Antibody mutations against a gammaproteobacterial carrier domain

One helical glutamate stood out at this site, because CDR-L1 and CDR-L3 of the starting antibody Fv converged on it. It belonged to the target, a carrier domain-containing protein from Gammaproteobacteria.

Target: MSNETKLMEIIAEILEVDIGELTFNTELNEDLWDSLAVVTFISEVDSNFEKIISPAEVSAAKTVADLLSLVK

Starting Fv: VH: EVQLVQSGAEVKKPGASVKVSCKASGYTFTSYQMHWVRQAPGQGLEWIGGILPRYGLTIYRRKFQGRVTMTADTSTSTVYMELSSLRSEDTAVYYCARRYKYHFDYWGQGTLVTVSS VL: DVQVTQSPSSLSASVGDRVTITCRSSQSPSPSRRFRSFSWYLHKPGKAPQLLIYEASTRASGVPDRFSGSGSGTDFTLTISSLQPEDFATYYCMQSYALLATFGQGTKVEIK

Folding the sequences together gives this model.
């Protein structure tokens, strides 16, 4: 499984959508991208990729593409 | 070898606060999450919350939000849990536990906190 | 909020018996995460909890092979194939999601 595929699965779970419905342009609205979602994403990235990412940048992300760029 | 060594037993009055420490050794402290679990007399294990020491980010079980604060000191590899506005039902043994991925692989010896009038 | 329901709450068995303990999750994470998120712990009075099984079916280091775990859908089981006197303890399942963790209510295993 590629790192991008793992990351898309993580995001789909956080957003509670099927991975097939997820696109790079999918928007991260305030109802779905709350403080728990942000911490969840950081925790999953740390556990799966051992990558340090900025909590402020994760919180400010507007789209799935924004999240992908923070990990790569 | 991984070790988690907790601070000693505490006796507190209702309304007070308690701060329990958990000193980690034998691994890279900032690479693992630290969580707190308690067991009241005659009760099961109850998860309280966790901290990501690298980020200082925390999440608490909803029941404890507003009463619990977890902090980490990376210079001493120590995590602290502070529980405020203590009640008699907070009498319990409090454990720190290291989380690896999705499970708790190492546990501290436990700290008895007794809340009595 | 994930809830985990564990059964039975207690049981009595003889040395040599096969014992099965079940946990059911109220919510199922994605298929890729549900088995990774489930673990089992043993707890004896006066001692810290001890990890037995992680990722639903993998034994932790030093755990005897009489302990096994499995899962299907939202149902997860711990099996002790031949109960020993030292297996008298309370057993807990746990499911984690993100930073959140939820323990089952526990199963007290008493040896006759």
């Amino acid at each position: 499984m590629s790192n991008e595929t793992k990351l898309m699965e993580i995001i789909a779970e956080i957003l509670e959508v099927d991975i097939g419905e997820l696109t790079f342009n999918t928007e991260l609205n305030e109802d779905l991208w709350d403080s728990l979602a942000v911490v969840t994403f950081i925790s999953e990235v740390d556990s799966n990729f051992e990558k340090i990412i900025s909590p402020a940048e994760v919180s400010a992300a507007k789209t799935v593409a924004d999240l992908l760029s923070l990990v790569k | 070898e991984v070790q988690l060594v907790q601070s000693g037993a505490e006796v507190k009055k209702p309304g007070a606060s308690v701060k329990v420490s958990c000193k980690a050794s034998g691994y890279t402290f900032t690479s693992y999450q630290m969580h707190w679990v308690r067991q009241a007399p005659g009760q099961g294990l109850e998860w309280i919350g966790g901290i990501l020491p690298r980020y200082g980010l925390t999440i608490y079980r909803r029941k404890f939000q507003g009463r619990v604060t977890m902090t980490a000191d990376t210079s001493t590899s120590t995590v602290y849990m502070e529980l405020s506005s203590l009640r008699s039902e907070d009498t319990a043994v409090y454990y720190c536990a290291r989380r690896y991925k999705y499970h708790f692989d190492y546990w501290g010896q436990g700290t008895l906190v007794t809340v009595s009038s | 909020d994930v809830q985990v329901t564990q059964s039975p709450s207690s049981l009595s068995a003889s040395v040599g018996d096969r014992v099965t303990i079940t946990c059911r999750s109220s919510q199922s994470p994605s298929p890729s995460r549900r088995f990774r998120s489930f673990s089992w712990y043993l707890h004896k009075p006066g001692k810290a909890p001890q990890l037995l099984i992680y990722e639903a079916s993998t034994r932790a280091s030093g755990v005897p092979d009489r302990f096994s775990g499995s899962g299907s859908g939202t149902d997860f089981t711990l099996t002790i194939s031949s109960l020993q006197p030292e297996d008298f303890a309370t057993y807990y399942c746990m499911q984690s999601y993100a930073l959140l963790a939820t323990f089952g209510q526990g199963t007290k295993v008493e040896i006759k």

All structures were modelled and all binding outcomes predicted from them, with nothing measured. Numbering is sequential along each chain.

That glutamate, target E13, formed an acidic patch with E44, while CDR-H2 covered the target's nonpolar L36, I42, I52 and P55. Each round mutated the template, meaning the best design so far.

1. Heavy-chain Y55->G yielded a binder predicted to grip less firmly than the template. The tyrosine had rested against target I42 and P55, and the glycine variant could not be placed reliably. Losing the ring probably removed hydrophobic cover and loosened the loop.

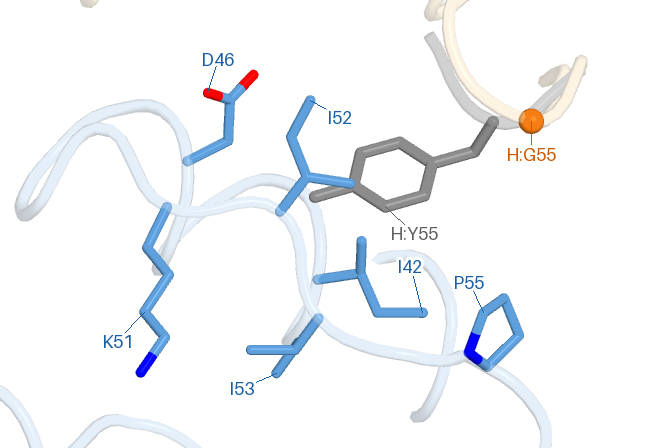
Heavy-chain Y55->G, with the old side chain gray, the new residue orange, and target residues including I42, I52 and P55 blue. These views use one predicted model apiece and draw its polar contacts as dashes; the discussion ignores those that don't recur across predictions.

2. Heavy-chain R54->S was computed to be unfavorable for binding. Arginine had leaned on target I52. Serine may have been too short to reach it, though there was no dependable pose to confirm that.

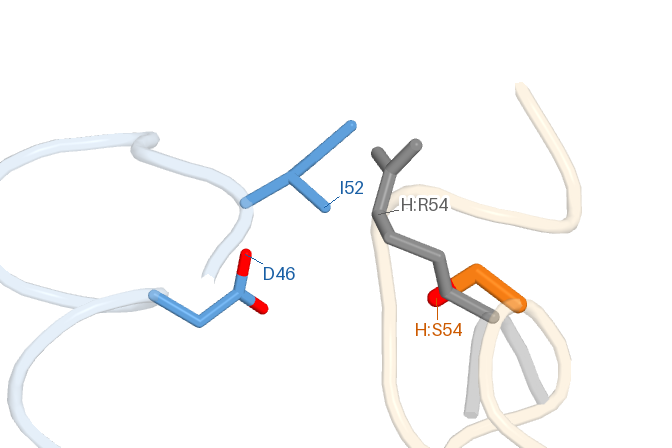
Heavy-chain R54->S laid onto the earlier pose, near target D46 and I52.

3. Heavy-chain L57->M with light-chain A98->R made the binder superior in predicted binding, and both entered the template. Methionine kept leucine's contacts with target I42 and P55 and added V39. Alanine had touched target T40, whereas arginine stretched along E13, I14 and E16, with hydrogen bonds to E13 and the I14 backbone and a salt bridge to E16. Both suited their surroundings, and this round could not divide the credit.

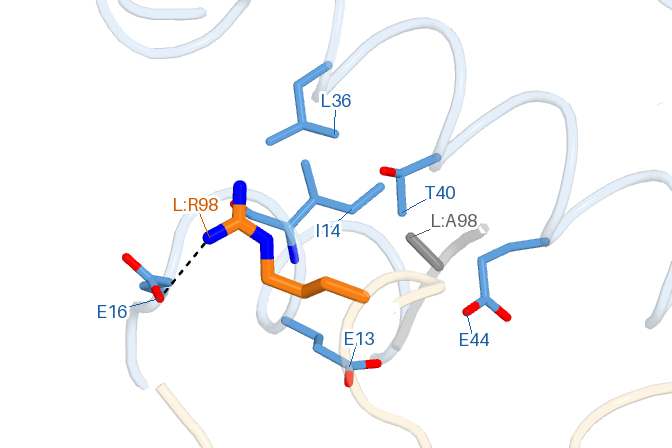
Light-chain A98->R among target E13, I14, E16 and T40.

4. Light-chain S32->H was expected to leave affinity about intact, so the template kept serine. Either residue only grazed target E9, which suggested there was little to gain or lose.

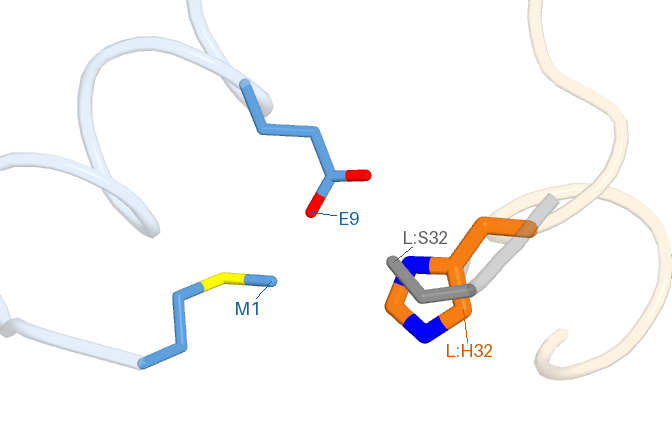
Light-chain S32->H near target M1 and E9.

5. The predicted outcome for light-chain R33->D was a wash, and the template stood. Arginine's salt bridges to target E13 and E44 disappeared, and aspartate hardly reached E13. The antibody shifted, however, bringing light-chain S32 and F35 onto target E13, which may have compensated for the charge reversal.

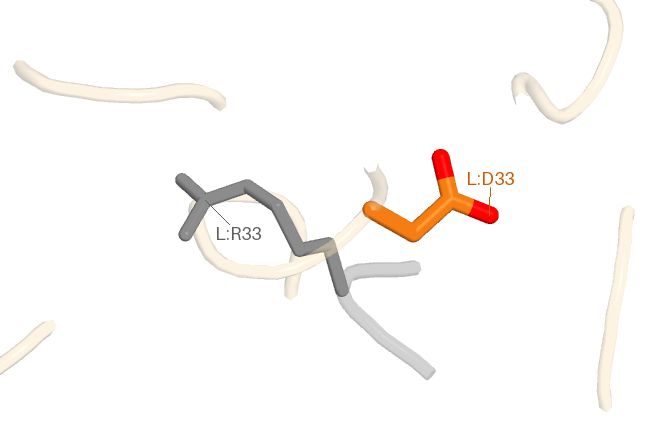
Light-chain R33->D, with the old binder laid onto the new pose and no target residue close enough to draw.

6. With heavy-chain I59->T and light-chain P29->N in place, predicted binding fell sharply. Isoleucine had contacted target L36, and proline target E13. The variant gave no trustworthy pose, so lost hydrophobic contact and a floppier CDR-L1 both remained possible causes.

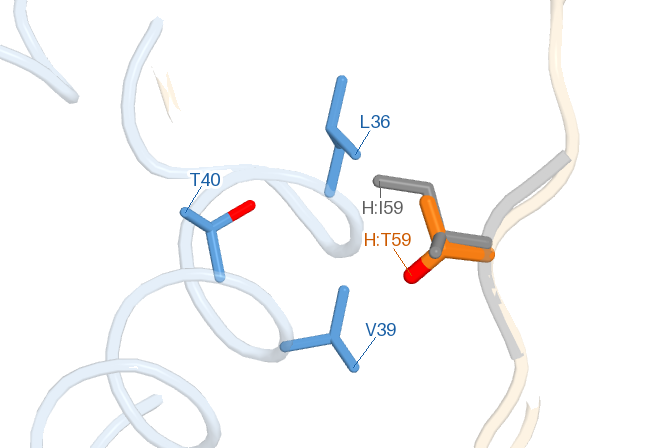
Heavy-chain I59->T laid onto the earlier pose, near target L36, V39 and T40.

7. Light-chain R98->M gave a binder modelled to hold about as firmly as the template, which kept arginine. The salt bridge to target E16 vanished, but in a shifted pose methionine settled against I14 and L36. A long nonpolar side chain could apparently substitute for a charged one.

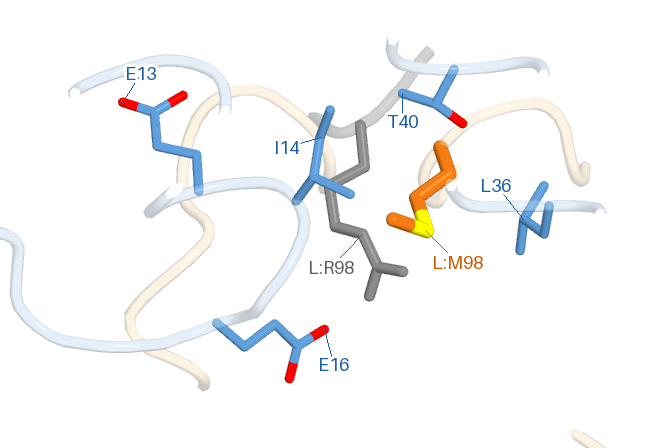
Light-chain R98->M among target E13, I14, E16 and L36.

8. Light-chain R36->L had a favorable predicted effect on binding and joined the template. Arginine had formed a salt bridge with target E9, while leucine made no lasting target contact. The contacts did not explain the gain.

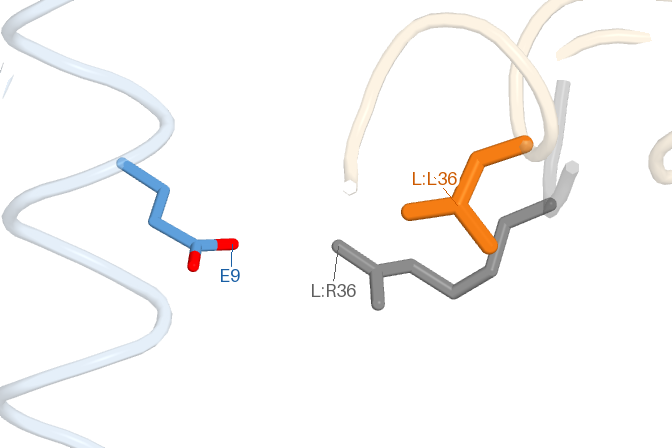
Light-chain R36->L near target E9.

9. Heavy-chain R54->H made the binder better than the template in modelled binding and was carried forward. Histidine kept the contact with target I52, and neighboring heavy-chain Y55 gained a hydrogen bond to the backbone of target I53. Taken with the serine result, this suggested that enough bulk to meet I52 mattered more than a full positive charge.

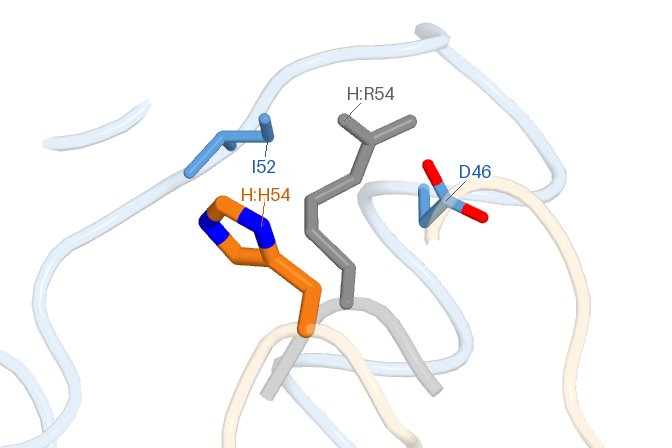
Heavy-chain R54->H beside target D46 and I52.

10. Heavy-chain Y102->W was expected to lower affinity greatly. Tyrosine had hydrogen-bonded to target E44 and N48, but tryptophan lay against T40 in an altered pose. The larger ring, lacking a hydroxyl, probably could not fit the same polar site.

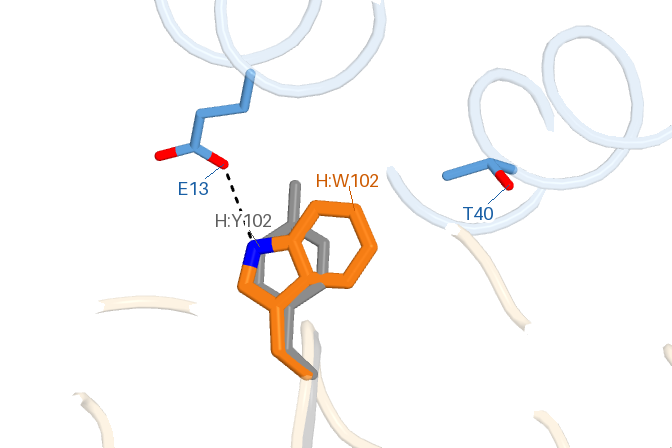
Heavy-chain Y102->W near target E13 and T40, with the old binder laid onto the new pose.

11. The computed outcome for light-chain R98->H with light-chain L99->M was a loss. Histidine gave up the salt bridge to target E16 and hydrogen-bonded to E44. Leucine had covered target V39, T40 and S43, of which methionine kept only S43. Either mutation could have been responsible.

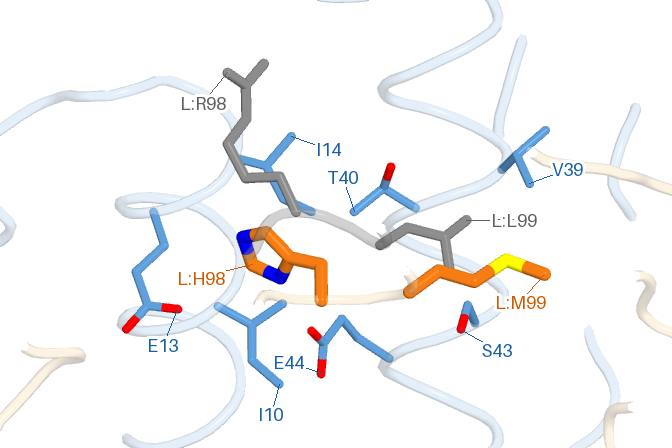
Light-chain R98->H and L99->M among target E13, V39, T40, S43 and E44.

12. With light-chain R98->A in place, modelled binding dropped steeply. Alanine touched target T40 instead of E13 and E16, and the pose moved. This reversion isolated one mutation from round 3 and supported arginine's contribution. Since methionine had been tolerated, the missing feature was probably reach.

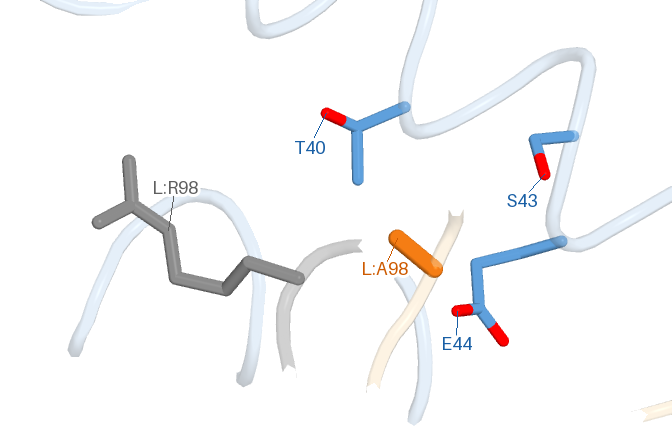
Light-chain R98->A near target T40, S43 and E44, with the old binder laid onto the new pose.

13. Light-chain L99->N produced a binder predicted to grip far less firmly. Asparagine hydrogen-bonded to target S43 but lost leucine's packing across V39, T40 and S43. The two side chains are similar in size, so this stretch of helix seemed to prefer a nonpolar partner.

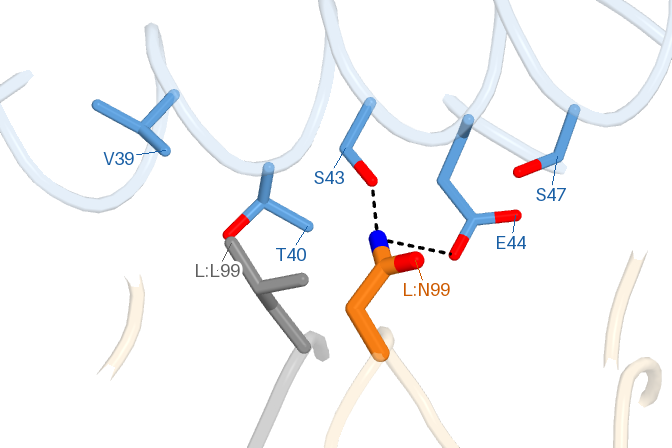
Light-chain L99->N beside target V39, T40 and S43.

14. Heavy-chain Y102->R was computed to be strongly unfavorable for binding. Arginine formed salt bridges with target E13 and E44, replacing tyrosine's ring packing and its hydrogen bonds to E44 and N48. Light-chain R98 also lost its bridge to target E16. As with tryptophan, tyrosine's particular fit appeared hard to replace, even with a complementary charge.

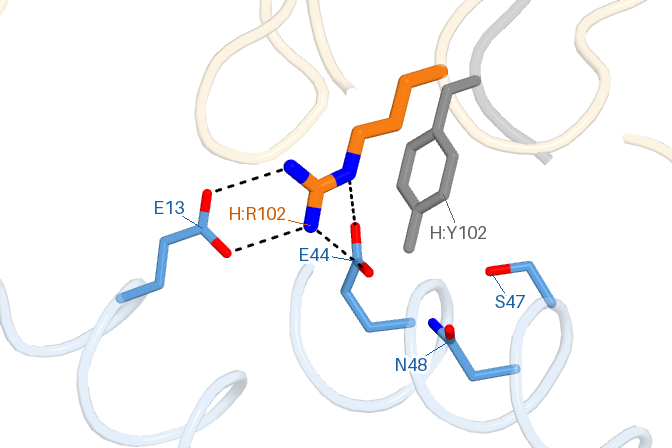
Heavy-chain Y102->R among target E13, E44, S47 and N48.

15. Heavy-chain Q33->A left the binder far inferior to the template in predicted binding. Glutamine had hydrogen-bonded to target S43, while alanine found no stable partner. The pose shifted and heavy-chain Y102 lost its bond to target N48, so glutamine may have helped align the interface.

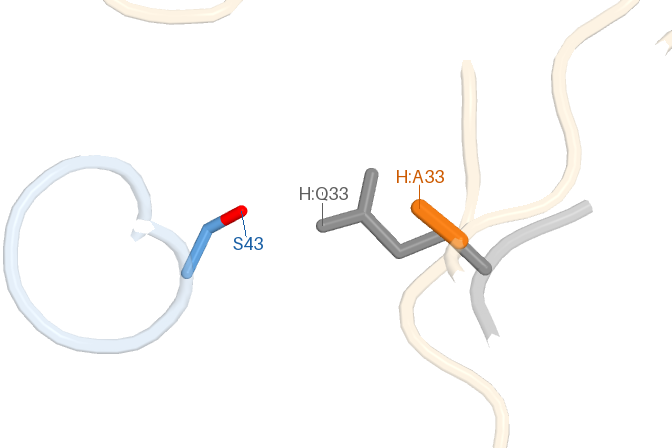
Heavy-chain Q33->A beside target S43.

16. Light-chain S32->W with light-chain Y97->N was expected to lower affinity. Tryptophan traded serine's hydrogen bond to target E9 for one to E13 and spread over M1, K6, E9 and I10. Asparagine lost tyrosine's hold on target E13 and E16. That loss may have outweighed the new packing, but neither mutation was tested alone.

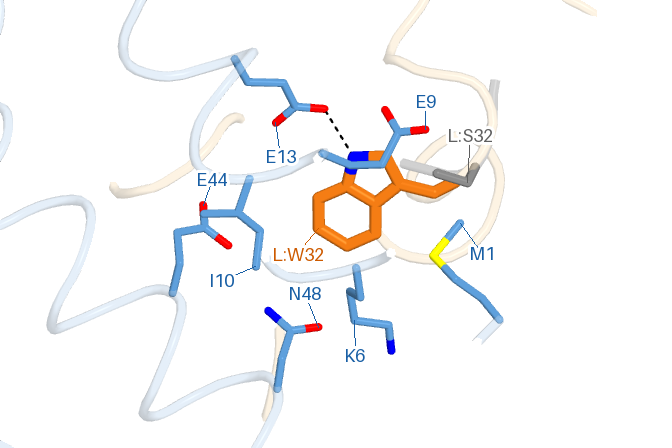
Light-chain S32->W among target M1, K6, E9, I10 and E13.

17. The predicted result for light-chain Y97->D was a large loss. Tyrosine had lain against target E13 and hydrogen-bonded to E16, whereas aspartate made no consistent contact and the pose changed. A short, negative side chain was probably a poor match for those glutamates.

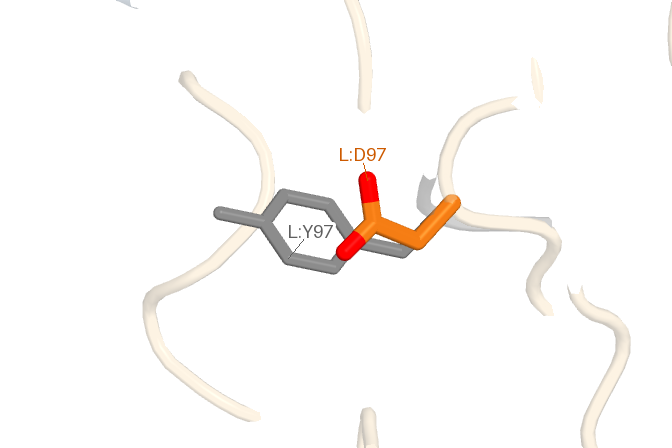
Light-chain Y97->D, with the old binder laid onto the new pose and no target residue within drawing range.

18. With heavy-chain S31->F and light-chain R33->Y in place, computed binding fell a long way. Phenylalanine, like serine, only brushed target D46. Tyrosine made a backbone hydrogen bond with target E13 in a shifted pose, without arginine's bridges to E13 and E44. Losing those had been tolerated in round 5, so the cause remained unclear.

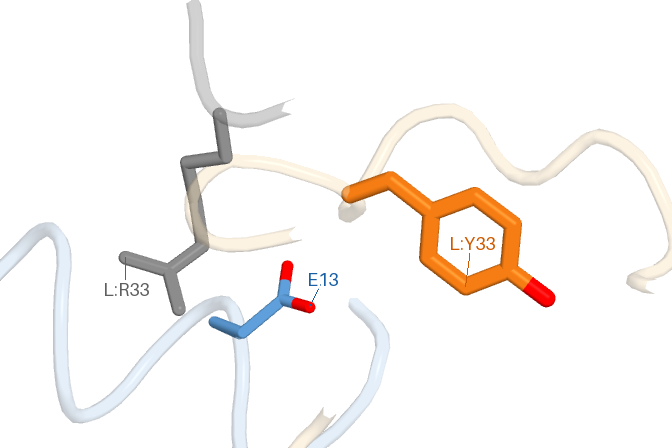
Light-chain R33->Y near target E13, with the old binder laid onto the new pose.

The best design was the template from round 9, carrying heavy-chain R54->H and L57->M with light-chain R36->L and A98->R. It was predicted to bind far better than the start, and its interface was modelled with confidence.

Final Fv: VH: EVQLVQSGAEVKKPGASVKVSCKASGYTFTSYQMHWVRQAPGQGLEWIGGILPHYGMTIYRRKFQGRVTMTADTSTSTVYMELSSLRSEDTAVYYCARRYKYHFDYWGQGTLVTVSS VL: DVQVTQSPSSLSASVGDRVTITCRSSQSPSPSRRFLSFSWYLHKPGKAPQLLIYEASTRASGVPDRFSGSGSGTDFTLTISSLQPEDFATYYCMQSYRLLATFGQGTKVEIK

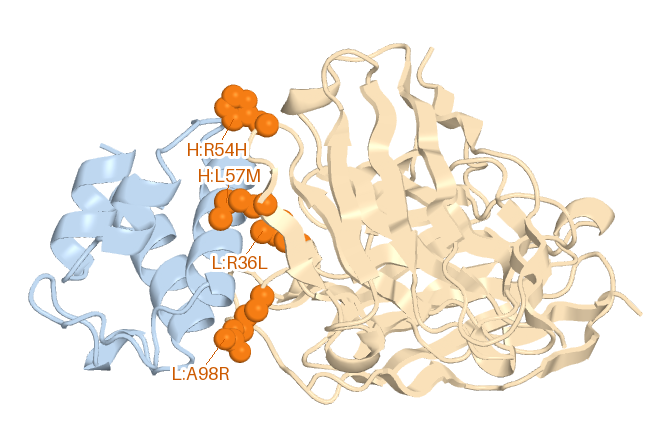
The whole final complex, with the target pale blue, the binder pale orange and side chains differing from the start as orange spheres.

On the target's nonpolar patch, the predictions favored aromatic heavy-chain Y55 over target I42 and P55, and heavy-chain H54 against target I52. Hydrophobic heavy-chain M57 and I59 completed that cover, though each position was only mutated in a pair. Around target S43, they favored a hydrogen bond from heavy-chain Q33 and nonpolar packing from light-chain L99.

On the acidic patch, they favored tyrosine at heavy-chain 102 for target E44 and N48, tyrosine at light-chain 97 for target E13 and E16, and a long side chain, arginine or methionine, at light-chain 98. Leucine was preferred to arginine at light-chain 36, for no visible reason. The predictions argued against shortening the main contact residues, making light-chain 97 acidic or 99 polar, or giving up a well-placed tyrosine for extra bulk or salt bridges.